Reading a greasy patch with charged edges: nanobody design against a thioredoxin-like domain

Some binding sites are a single deep pocket, and some are flat and featureless. This one is in between. The target is a thioredoxin-like fold domain-containing protein from the Parcubacteria group, and the site mixes two kinds of surface. Valines and leucines from a helix and nearby loops form a water-shunning patch, while lysine and arginine bring positive charge close by. A binder has to cover the greasy part without burying polar groups that get nothing in return, and it has to come to terms with the charge. The binder here is a nanobody, a single antibody domain that reaches its target mostly through three loops, CDR1, CDR2 and CDR3.

Everything said here about structure and binding comes from computation; none of it has been measured in a laboratory.

Target sequence: MEEKTSRKINVILVASKGCHNCAEVKEILKEISPDFPELDVKETEVTTPEGRELVLKYGILSSPGVIINDELFSMGGATKNELVKKFEELKKSNSQ
Starting nanobody sequence: EVQLVESGGGLVQAGGSLRLSCVASGITIDDLALAWYRQPPGNERDWVATILGDITKYADSVKGRFTVSRDNAKNTLYLQMNSLEPEDTATYYCWDMFNGIWGQGTLVTVSS

Folding the sequences together gives this model.
Amino acid sequence: MEEKTSRKINVILVASKGCHNCAEVKEILKEISPDFPELDVKETEVTTPEGRELVLKYGILSSPGVIINDELFSMGGATKNELVKKFEELKKSNSQ
Amino acid sequence: EVQLVESGGGLVQAGGSLRLSCVASGITIDDLALAWYRQPPGNERDWVATILGDITKYADSVKGRFTVSRDNAKNTLYLQMNSLEPEDTATYYCWDMFNGIWGQGTLVTVSS
């Protein structure tokens, strides 16, 4: 059951160096990750080719950009409650 | 060498207006994601506004009062600041997101 993780929740954090809100979202994701083993979190900097491509593709005009399952979830920050609510929704969808 | 140089800061009374400029050299701004940030005294740098192509986005605290724009022929980014409040007092920086380059800042002081 747990070994079949093909239904991961893919999270990309598109971040800037020295960004306070980026650090906050990163800490939230770290704090809640034990409750959501489905999470696959990747961090990319806006100054990299990959980060620039994501900024252009998703219109990420404020750091951080939070991309969940190839859809822009938020930019400029996210609260713990917002993230938990979204992951709970996706967790229920994956189990059905 | 790529440089961003801000200007236009100064002392203004609450309710007043200022226009900030950020002149780029060593790079053309046409395809860049350019932003304004501000750092109030003793505080973190806060995002203000970004322009990428024709798309603009603003922090909620400045929406409706500030307008970001650019003049590609002059290689210059602008921030028009209207209805200024004492809480807008900060050093304002322009930022080139894709190259990670900051200007040196211009001080805006809004007196009550």
């Amino acid at each position: 059951m747990e070994e079949k993780t093909s239904r991961k929740i893919n999270v990309i954090l598109v971040a800037s160096k020295g960004c306070h809100n980026c650090a906050e979202v990163k800490e939230i994701l770290k704090e809640i990750s034990p409750d959501f083993p489905e999470l696959d979190v990747k961090e990319t900097e806006v100054t990299t080719p990959e980060g620039r491509e994501l900024v252009l593709k998703y219109g990420i005009l404020s750091s951080p950009g939070v991309i969940i399952n190839d859809e822009l979830f938020s930019m400029g920050g996210a609260t713990k409650n917002e993230l938990v609510k979204k992951f709970e929704e996706l967790k229920k969808s994956n189990s059905q | 060498e790529v440089q961003l140089v801000e200007s236009g800061g100064g002392l203004v009374q609450a309710g007043g207006s200022l226009r900030l400029s950020c002149v780029a050299s060593g790079i053309t701004i046409d395809d860049l994601a350019l932003a304004w940030y501000r750092q109030p005294p003793g505080n973190e740098r806060d995002w203000v506004a970004t322009i990428l192509g024709d798309i603009t986005k603003y922090a909620d605290s400045v929406k409706g009062r500030f307008t970001v724009s650019r003049d590609n022929a002059k290689n210059t980014l602008y921030l028009q600041m209207n209805s200024l409040e004492p809480e807008d007092t900060a050093t304002y920086y322009c930022w080139d997101m894709f190259n990670g380059i900051w200007g040196q800042g211009t001080l805006v002081t809004v007196s009550s």

Residues are numbered sequentially along each chain, so the nanobody numbers may differ from standard antibody schemes. In the starting model, the binder's CDR2 gathers around the target's L61. T50 packs there and its side chain hydrogen-bonds to the L61 backbone, L52 touches L56 and L61, and I55 and K57 also lean on L61. From CDR3, W95 meets S16 and V46, M97 covers V46, V55 and L61, and F98 sits against R52, V55 and L56. The framework residue W47 touches S62. Each design below is compared with the running best at that point, which at first is this starting nanobody.

1. What happens when two CDR2 residues change together, G to R at position 53 and K to Y at position 57? G53 has no steady contact with the target, while K57 rests on L61 and M75. Prediction: the pair is predicted to strengthen binding, and this design becomes the running best. Y57 keeps L61 and M75 and adds S62, while R53 only grazes L56. A plausible reading is that an aromatic ring suits this mostly nonpolar spot better than a lysine, but the two changes arrive together, so neither can claim the gain.

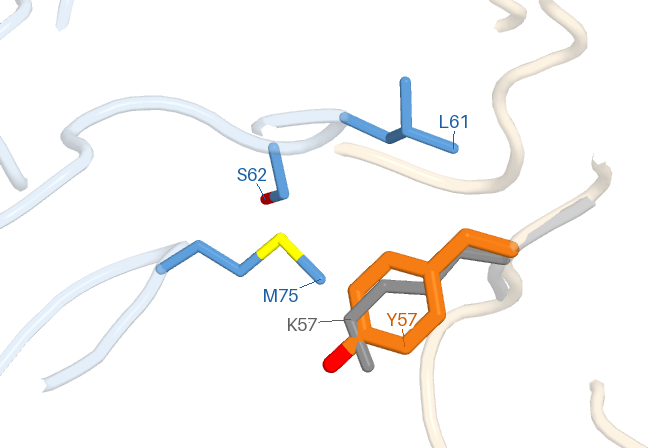
K to Y at position 57, with the old side chain in gray, the new one in orange and target residues L61, S62 and M75 in blue. In every panel, a dashed line is a polar contact in that particular model; the text follows the consensus of the predictions, so the two can differ.

2. Can CDR3 carry a slightly more polar ring? F98, set against the target's R52, V55 and L56, changes from F to Y, and R53, which only brushes L56, changes from R to I. Prediction: this design is expected to be a much weaker binder, and the running best stays. The model offers no dependable placement for either new side chain, so there are no new contacts to read. One inference is that the added hydroxyl is unwelcome in a greasy setting, though the change at 53 may share the blame.

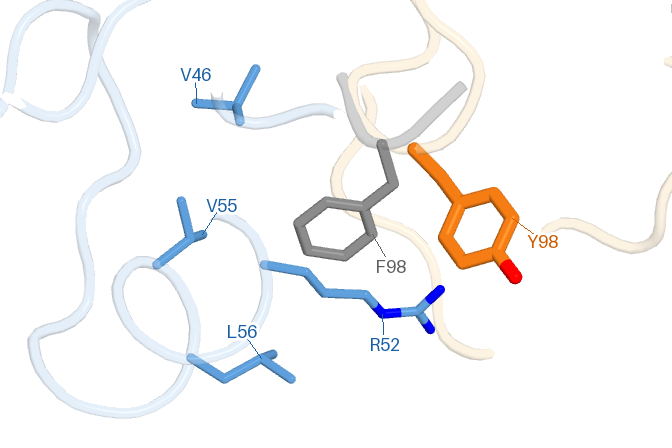
F to Y at position 98, laid onto the earlier design's pose, with target residues V46, R52, V55 and L56.

3. What about a bigger ring? Here F98 changes from F to W, giving up the side chain that meets R52, V55 and L56, while R53, with its light touch on L56, changes from R to Y. Prediction: the modelled interface deteriorates badly, and the design is set aside. Again the binding arrangement can't be placed with confidence. Tryptophan is larger than phenylalanine and may simply not fit the space, but with two changes at once that remains a guess.

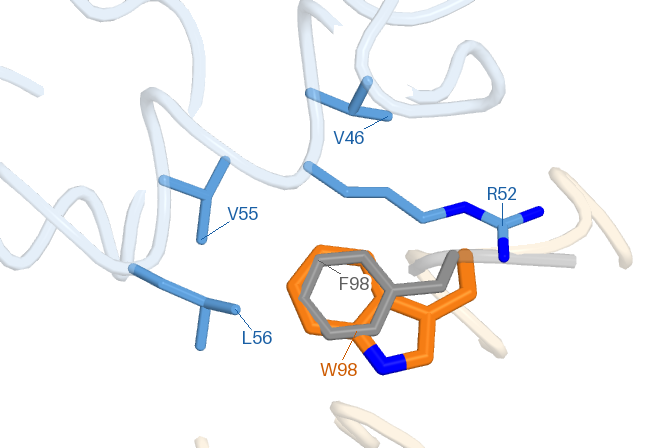
F to W at position 98, with target residues V46, R52, V55 and L56.

4. Could a polar, ringless side chain serve at position 98? F98 changes from F to Q, and Y57, which packs on L61, S62 and M75, changes from Y to L. Prediction: the pair is predicted to be very harmful, so the running best is unchanged. No trustworthy contacts emerge for Q98 or L57. Glutamine's polar amide is likely a poor match for V55 and L56, although the loss of the tyrosine could also contribute.

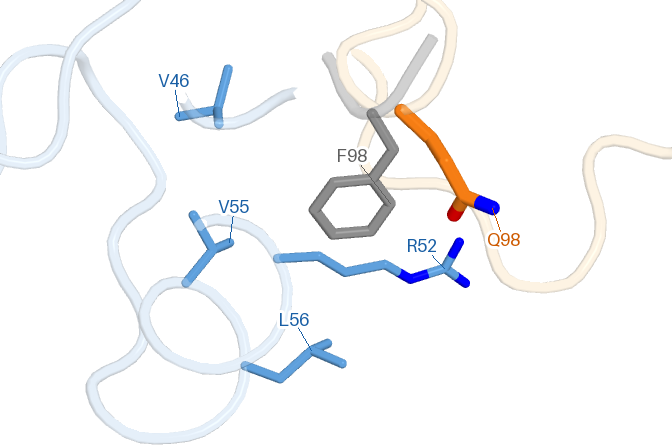
F to Q at position 98, laid onto the earlier design's pose, with target residues V46, R52, V55 and L56.

5. If polarity is a concern at 98, does a purely greasy residue do the job? F98 changes from F to L, again alongside Y to L at position 57, so both the ring on R52, V55 and L56 and the ring on L61, S62 and M75 are replaced. Prediction: the modelled interaction gets far weaker, and the design is not carried forward. The model is unsure where either leucine goes. Leucine is nonpolar but smaller than phenylalanine and has no aromatic face, which may leave the patch poorly filled; which position matters more can't be told.

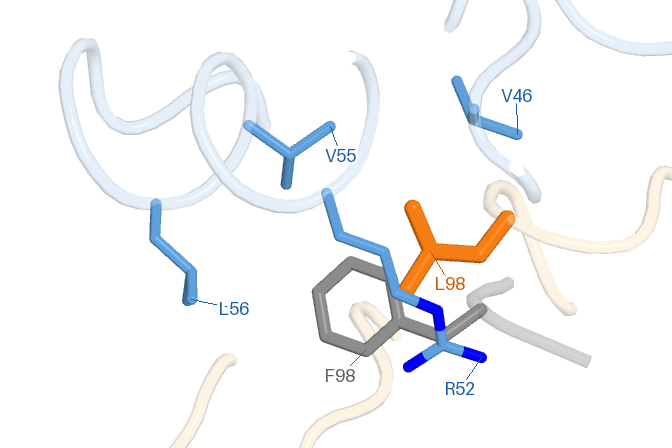
F to L at position 98, with target residues V46, R52, V55 and L56.

6. Would a longer, more flexible greasy chain do at the same place? F98 changes from F to M, with Y to L at position 57 once more, and the contacts at stake are the same: R52, V55 and L56 for the first, L61, S62 and M75 for the second. Prediction: this design is expected to be a far weaker binder, and the running best holds. Neither new residue has a reliable position. Methionine is nonpolar but not aromatic, so the missing ring is a reasonable suspect, with L57 still a possible accomplice.

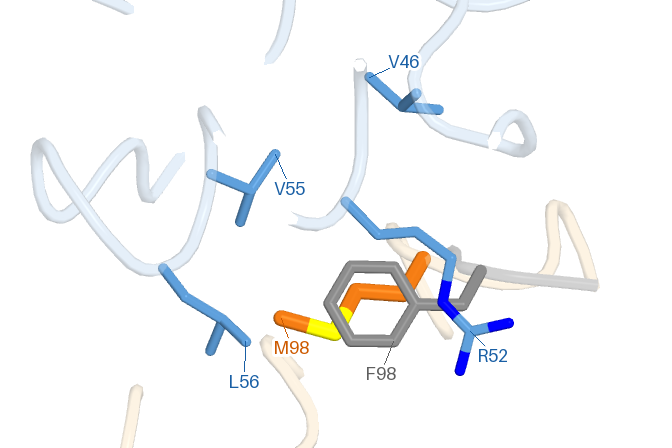
F to M at position 98, with target residues V46, R52, V55 and L56.

7. How much can depend on the branching of one small side chain? I55 in CDR2 packs on the target's L61, and it alone changes, from I to L, an isomer with the same atoms arranged differently. Prediction: the change is predicted to be helpful, and the design with L55 becomes the running best. Oddly, the contact with L61 looks lighter than before, not heavier. The contacts therefore don't explain the gain.

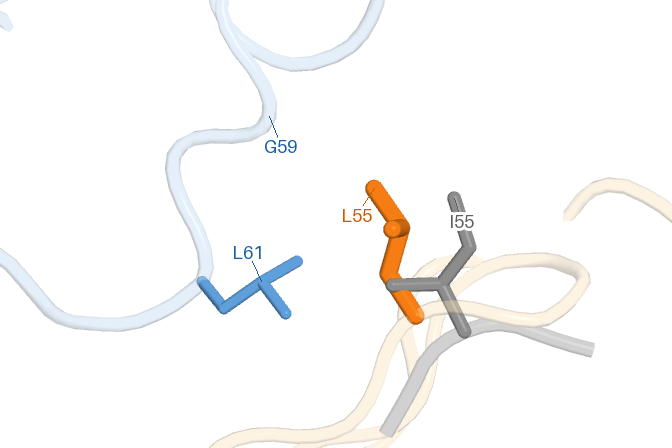
I to L at position 55, with target residues G59 and L61.

8. Can the centre of the interface take a negative charge on one side and a new ring on the other? Y57, on L61, S62 and M75, changes from Y to E, and M97, on V46 and V55, changes from M to F. Prediction: binding is predicted to weaken greatly, and the design is dropped. E57 keeps only L61, and F97 now leans on L61 in place of the two valines. The likely cost is lost cover over nonpolar surface, but the pair doesn't reveal which change does more harm.

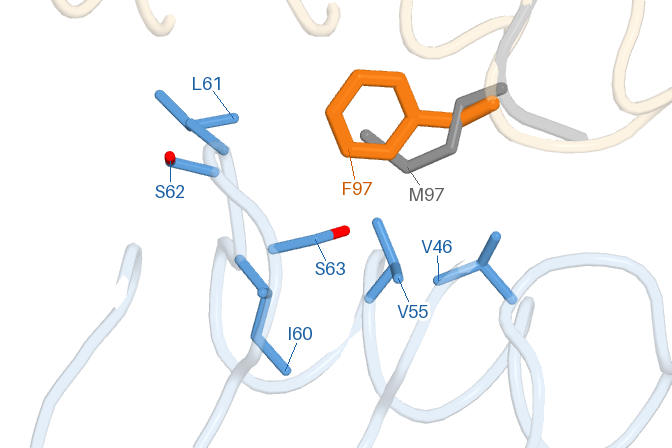
M to F at position 97, with target residues V46, V55, I60, L61, S62 and S63.

9. Does a threonine's extra methyl group matter? T50 packs on L61 and its side chain hydrogen-bonds to that residue's backbone; it changes from T to S, which keeps the hydroxyl. F98, on R52, V55 and L56, changes from F to L in the same design. Prediction: the modelled interface deteriorates severely, leaving the running best in place. No confident contacts remain to compare. L98 meets a similar fate here with a different partner, which adds to the suspicion about losing the ring, while the effect of S50 itself stays unknown.

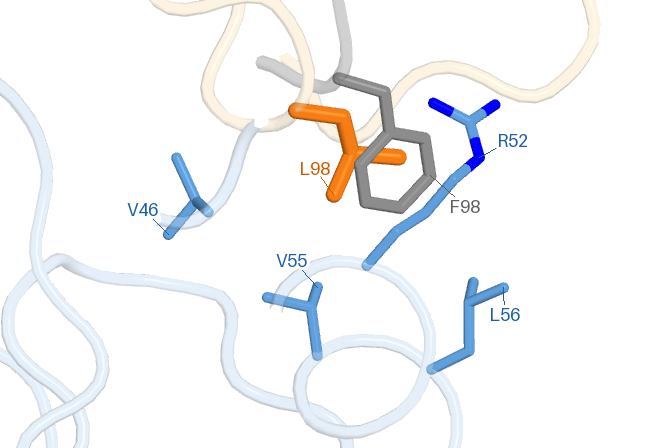
F to L at position 98, with target residues V46, R52, V55 and L56.

10. Is there room for a greasy residue in CDR1? A33 has no steady contact with the target, and it changes, on its own, from A to L. Prediction: the design is expected to be a weaker binder, and the change is not kept. L33 does reach V55 and L61, and L55 now packs more fully on L61, but M97 gives up V46 and V55. It seems likely that the bulkier leucine displaces methionine from ground it already covered, so new contacts are partly paid for with old ones.

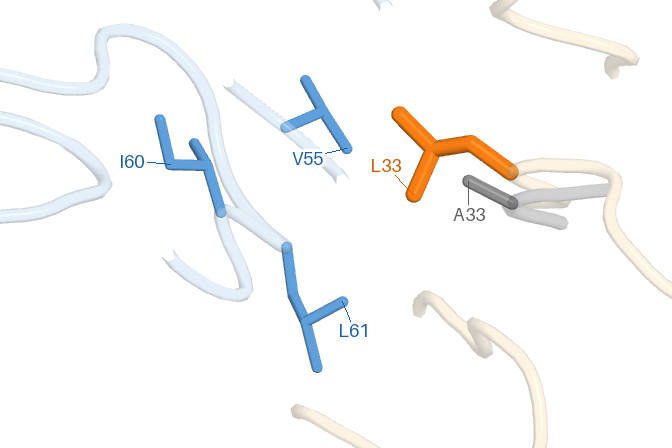
A to L at position 33, with target residues V55, I60 and L61.

11. Do the light contacts at the rim count? D31 in CDR1 grazes the target's R52 and changes from D to S, while T56 in CDR2 grazes L61 and also changes to S. Prediction: together the two are predicted to be harmful, and the running best remains. S56 still grazes L61, whereas S31 has no steady contact. Losing a negative charge near a positive arginine is a sensible explanation, though an untested one, since the changes were not separated.

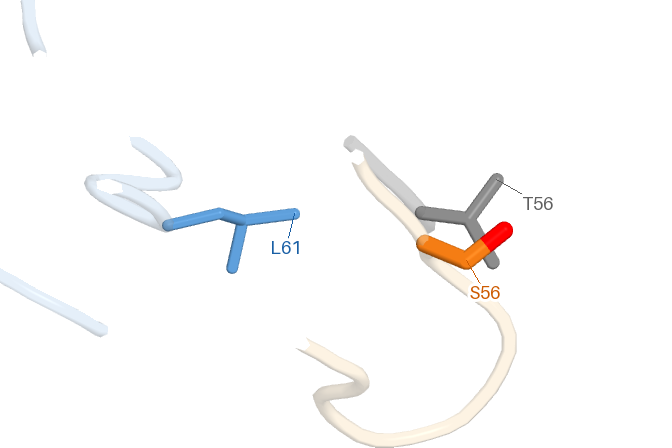
T to S at position 56, with target residue L61.

12. What if both signs of charge enter the middle of the site? Y57, on L61, S62 and M75, changes from Y to K, and M97, on V46 and V55, changes from M to E. Prediction: the modelled interaction gets much weaker, and the design goes no further. K57 holds L61 and M75 but not S62. E97 gains a hydrogen bond to S63 and still touches V46, but V55 is lost, and W95 lets go of S16. A charged glutamate is probably a poor replacement for methionine beside valines, and one new hydrogen bond doesn't appear to make up for it.

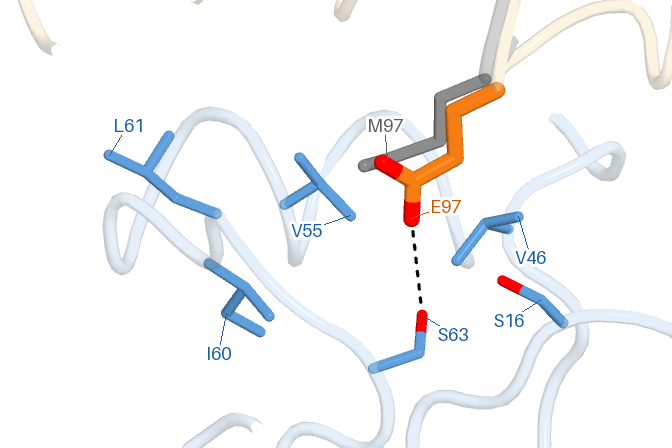
M to E at position 97, with target residues S16, V46, V55, I60, L61 and S63.

13. Could a negative charge at position 98 make use of the nearby arginine? F98 changes from F to D, with nothing else altered, so the ring on R52, V55 and L56 gives way to a short acid. Prediction: this single change is predicted to weaken binding drastically, and the running best stands. The model finds no settled arrangement for D98. The likely reason is that a small charged group can't replace a large greasy one against V55 and L56, whatever R52 might offer.

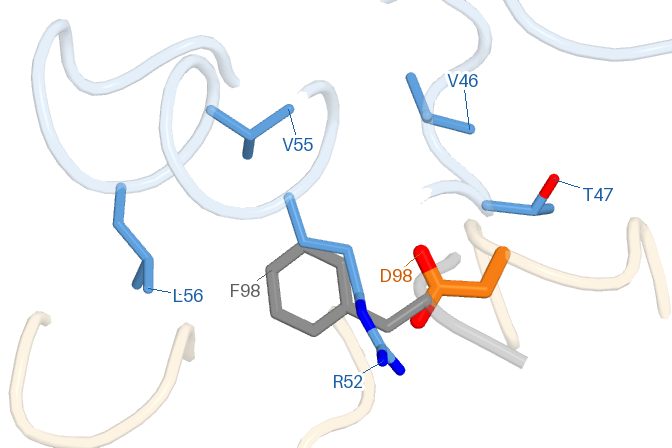
F to D at position 98, with target residues V46, T47, R52, V55 and L56.

14. Does a longer acid in CDR1 go well with a tiny residue in CDR3? D31, which lightly touches R52, changes from D to E, and F98, on R52, V55 and L56, changes from F to S. Prediction: the pair is expected to be very damaging, and neither change is retained. Nothing can be said reliably about where E31 or S98 sits. Serine is small and polar, so it would leave most of the phenylalanine's greasy cover missing; E31 can't be judged from this pairing.

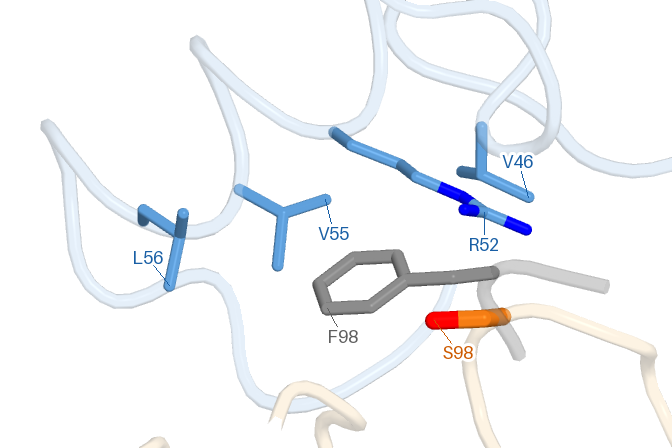
F to S at position 98, with target residues V46, R52, V55 and L56.

15. Does A to L at position 33 behave differently in company? It returns with G to D at position 100 in CDR3. A33 has no steady contact, and G100 only skims the target's T47. Prediction: the modelled interface improves, and this design becomes the running best. D100 forms a salt bridge with the target's K17, L33 packs on V55, L52 adds V55 and G59, and L55 sits more firmly on L61. There are losses too: W47 leaves S62, Y57 leaves M75 and W95 leaves S16. Since L33 alone was predicted to hurt, the opposite charges of D100 and K17 are the natural explanation, but D100 has not been tried by itself.

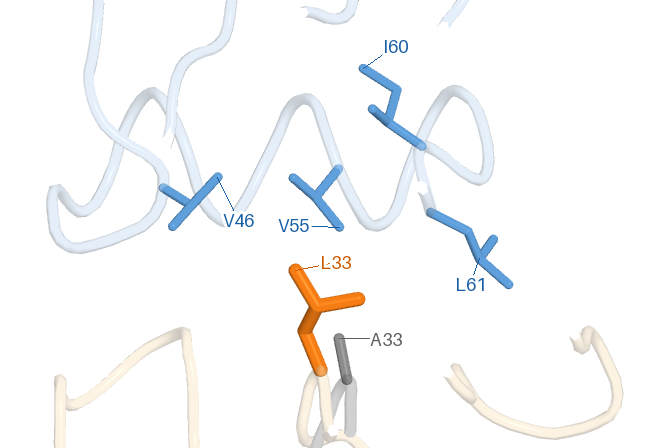
A to L at position 33, with target residues V46, V55, I60 and L61.

16. Is the ring at position 57 needed, or only something that can reach the same neighbours? Y57, now on L61 and S62, changes from Y to Q as the only change. Prediction: the change is predicted to be harmless, with binding about level, so the running best is kept as it is. Q57 still packs on L61 and forms a hydrogen bond to S62. That polar contact may offset the loss of the ring.

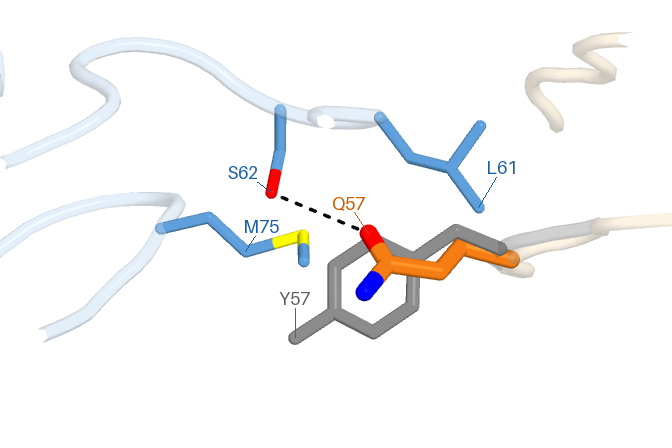
Y to Q at position 57, with target residues L61, S62 and M75.

17. Can the middle of CDR2 hold a ring while CDR3 gives up its charge? L52, which packs on V55, L56, G59 and L61, changes from L to F, and D100, in its salt bridge with K17, changes from D to N. Prediction: the design is expected to be a far weaker binder, and the running best is retained. No dependable contacts can be assigned to F52 or N100. Asparagine has no charge to pair with the lysine, and phenylalanine is bulkier than leucine; either could be at fault, or both.

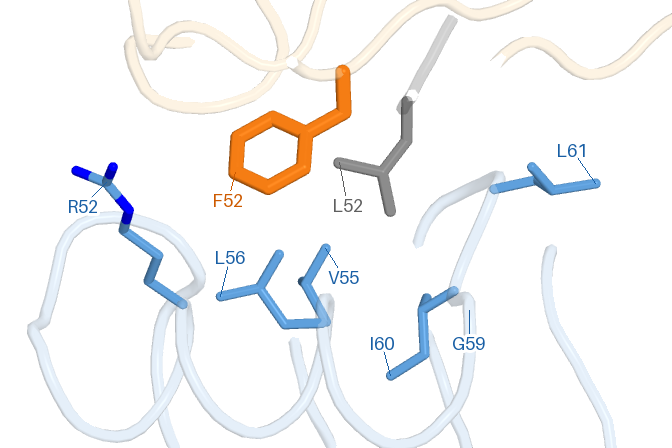
L to F at position 52, with target residues R52, V55, L56, G59, I60 and L61.

The overall best is therefore the design from question 15, which carries L33, R53, L55, Y57 and D100. It is predicted to bind far more strongly than the starting nanobody, and its modelled interface is a confident one.

Final nanobody sequence: EVQLVESGGGLVQAGGSLRLSCVASGITIDDLLLAWYRQPPGNERDWVATILRDLTYYADSVKGRFTVSRDNAKNTLYLQMNSLEPEDTATYYCWDMFNDIWGQGTLVTVSS

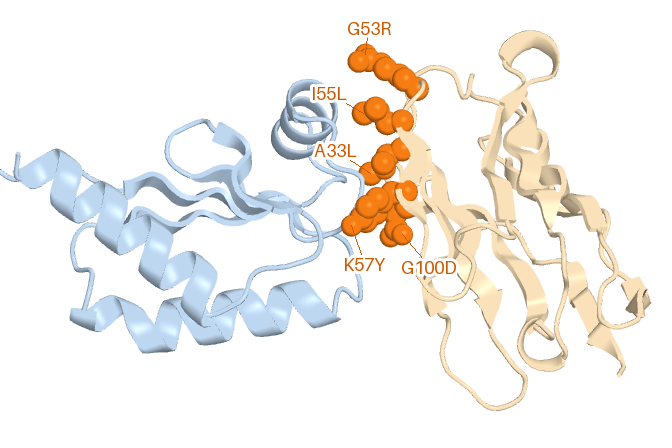
The whole final complex, with the target in pale blue, the binder in pale orange, and the side chains that differ from the start as orange spheres.

So what does this target seem to want? Above all, the predictions favor phenylalanine at binder position 98, against the target's V46, R52, V55 and L56. Every replacement tried there did far worse, whether larger, smaller, greasy, polar or charged. Only aspartate was tested alone, so the case against the others is strong in pattern but not isolated.

Around L61, the predictions favor a compact, mostly greasy CDR2: leucine at 52 and 55, with threonine at 50 adding its hydrogen bond to the L61 backbone. Leucine over isoleucine at 55 is supported by a single change, while the alternatives at 50 and 52 failed only in pairs. Position 57 is more forgiving, since tyrosine and glutamine come out level. Leucine, glutamate and lysine there appeared only in losing pairs, which leaves their own effects open.

At the charged edge, an acid at position 100 facing K17 looks worthwhile, and keeping aspartate at 31 near R52 seems prudent, though neither was tested alone. Leucine at 33 is favored only alongside D100; by itself it was predicted to hurt. At 97, methionine is the safer choice over phenylalanine or glutamate, again on paired evidence. The broad advice from these predictions is to keep the greasy centre well filled, place negative charge where it can meet the target's lysine, and be wary of a new contact that pushes out an old one.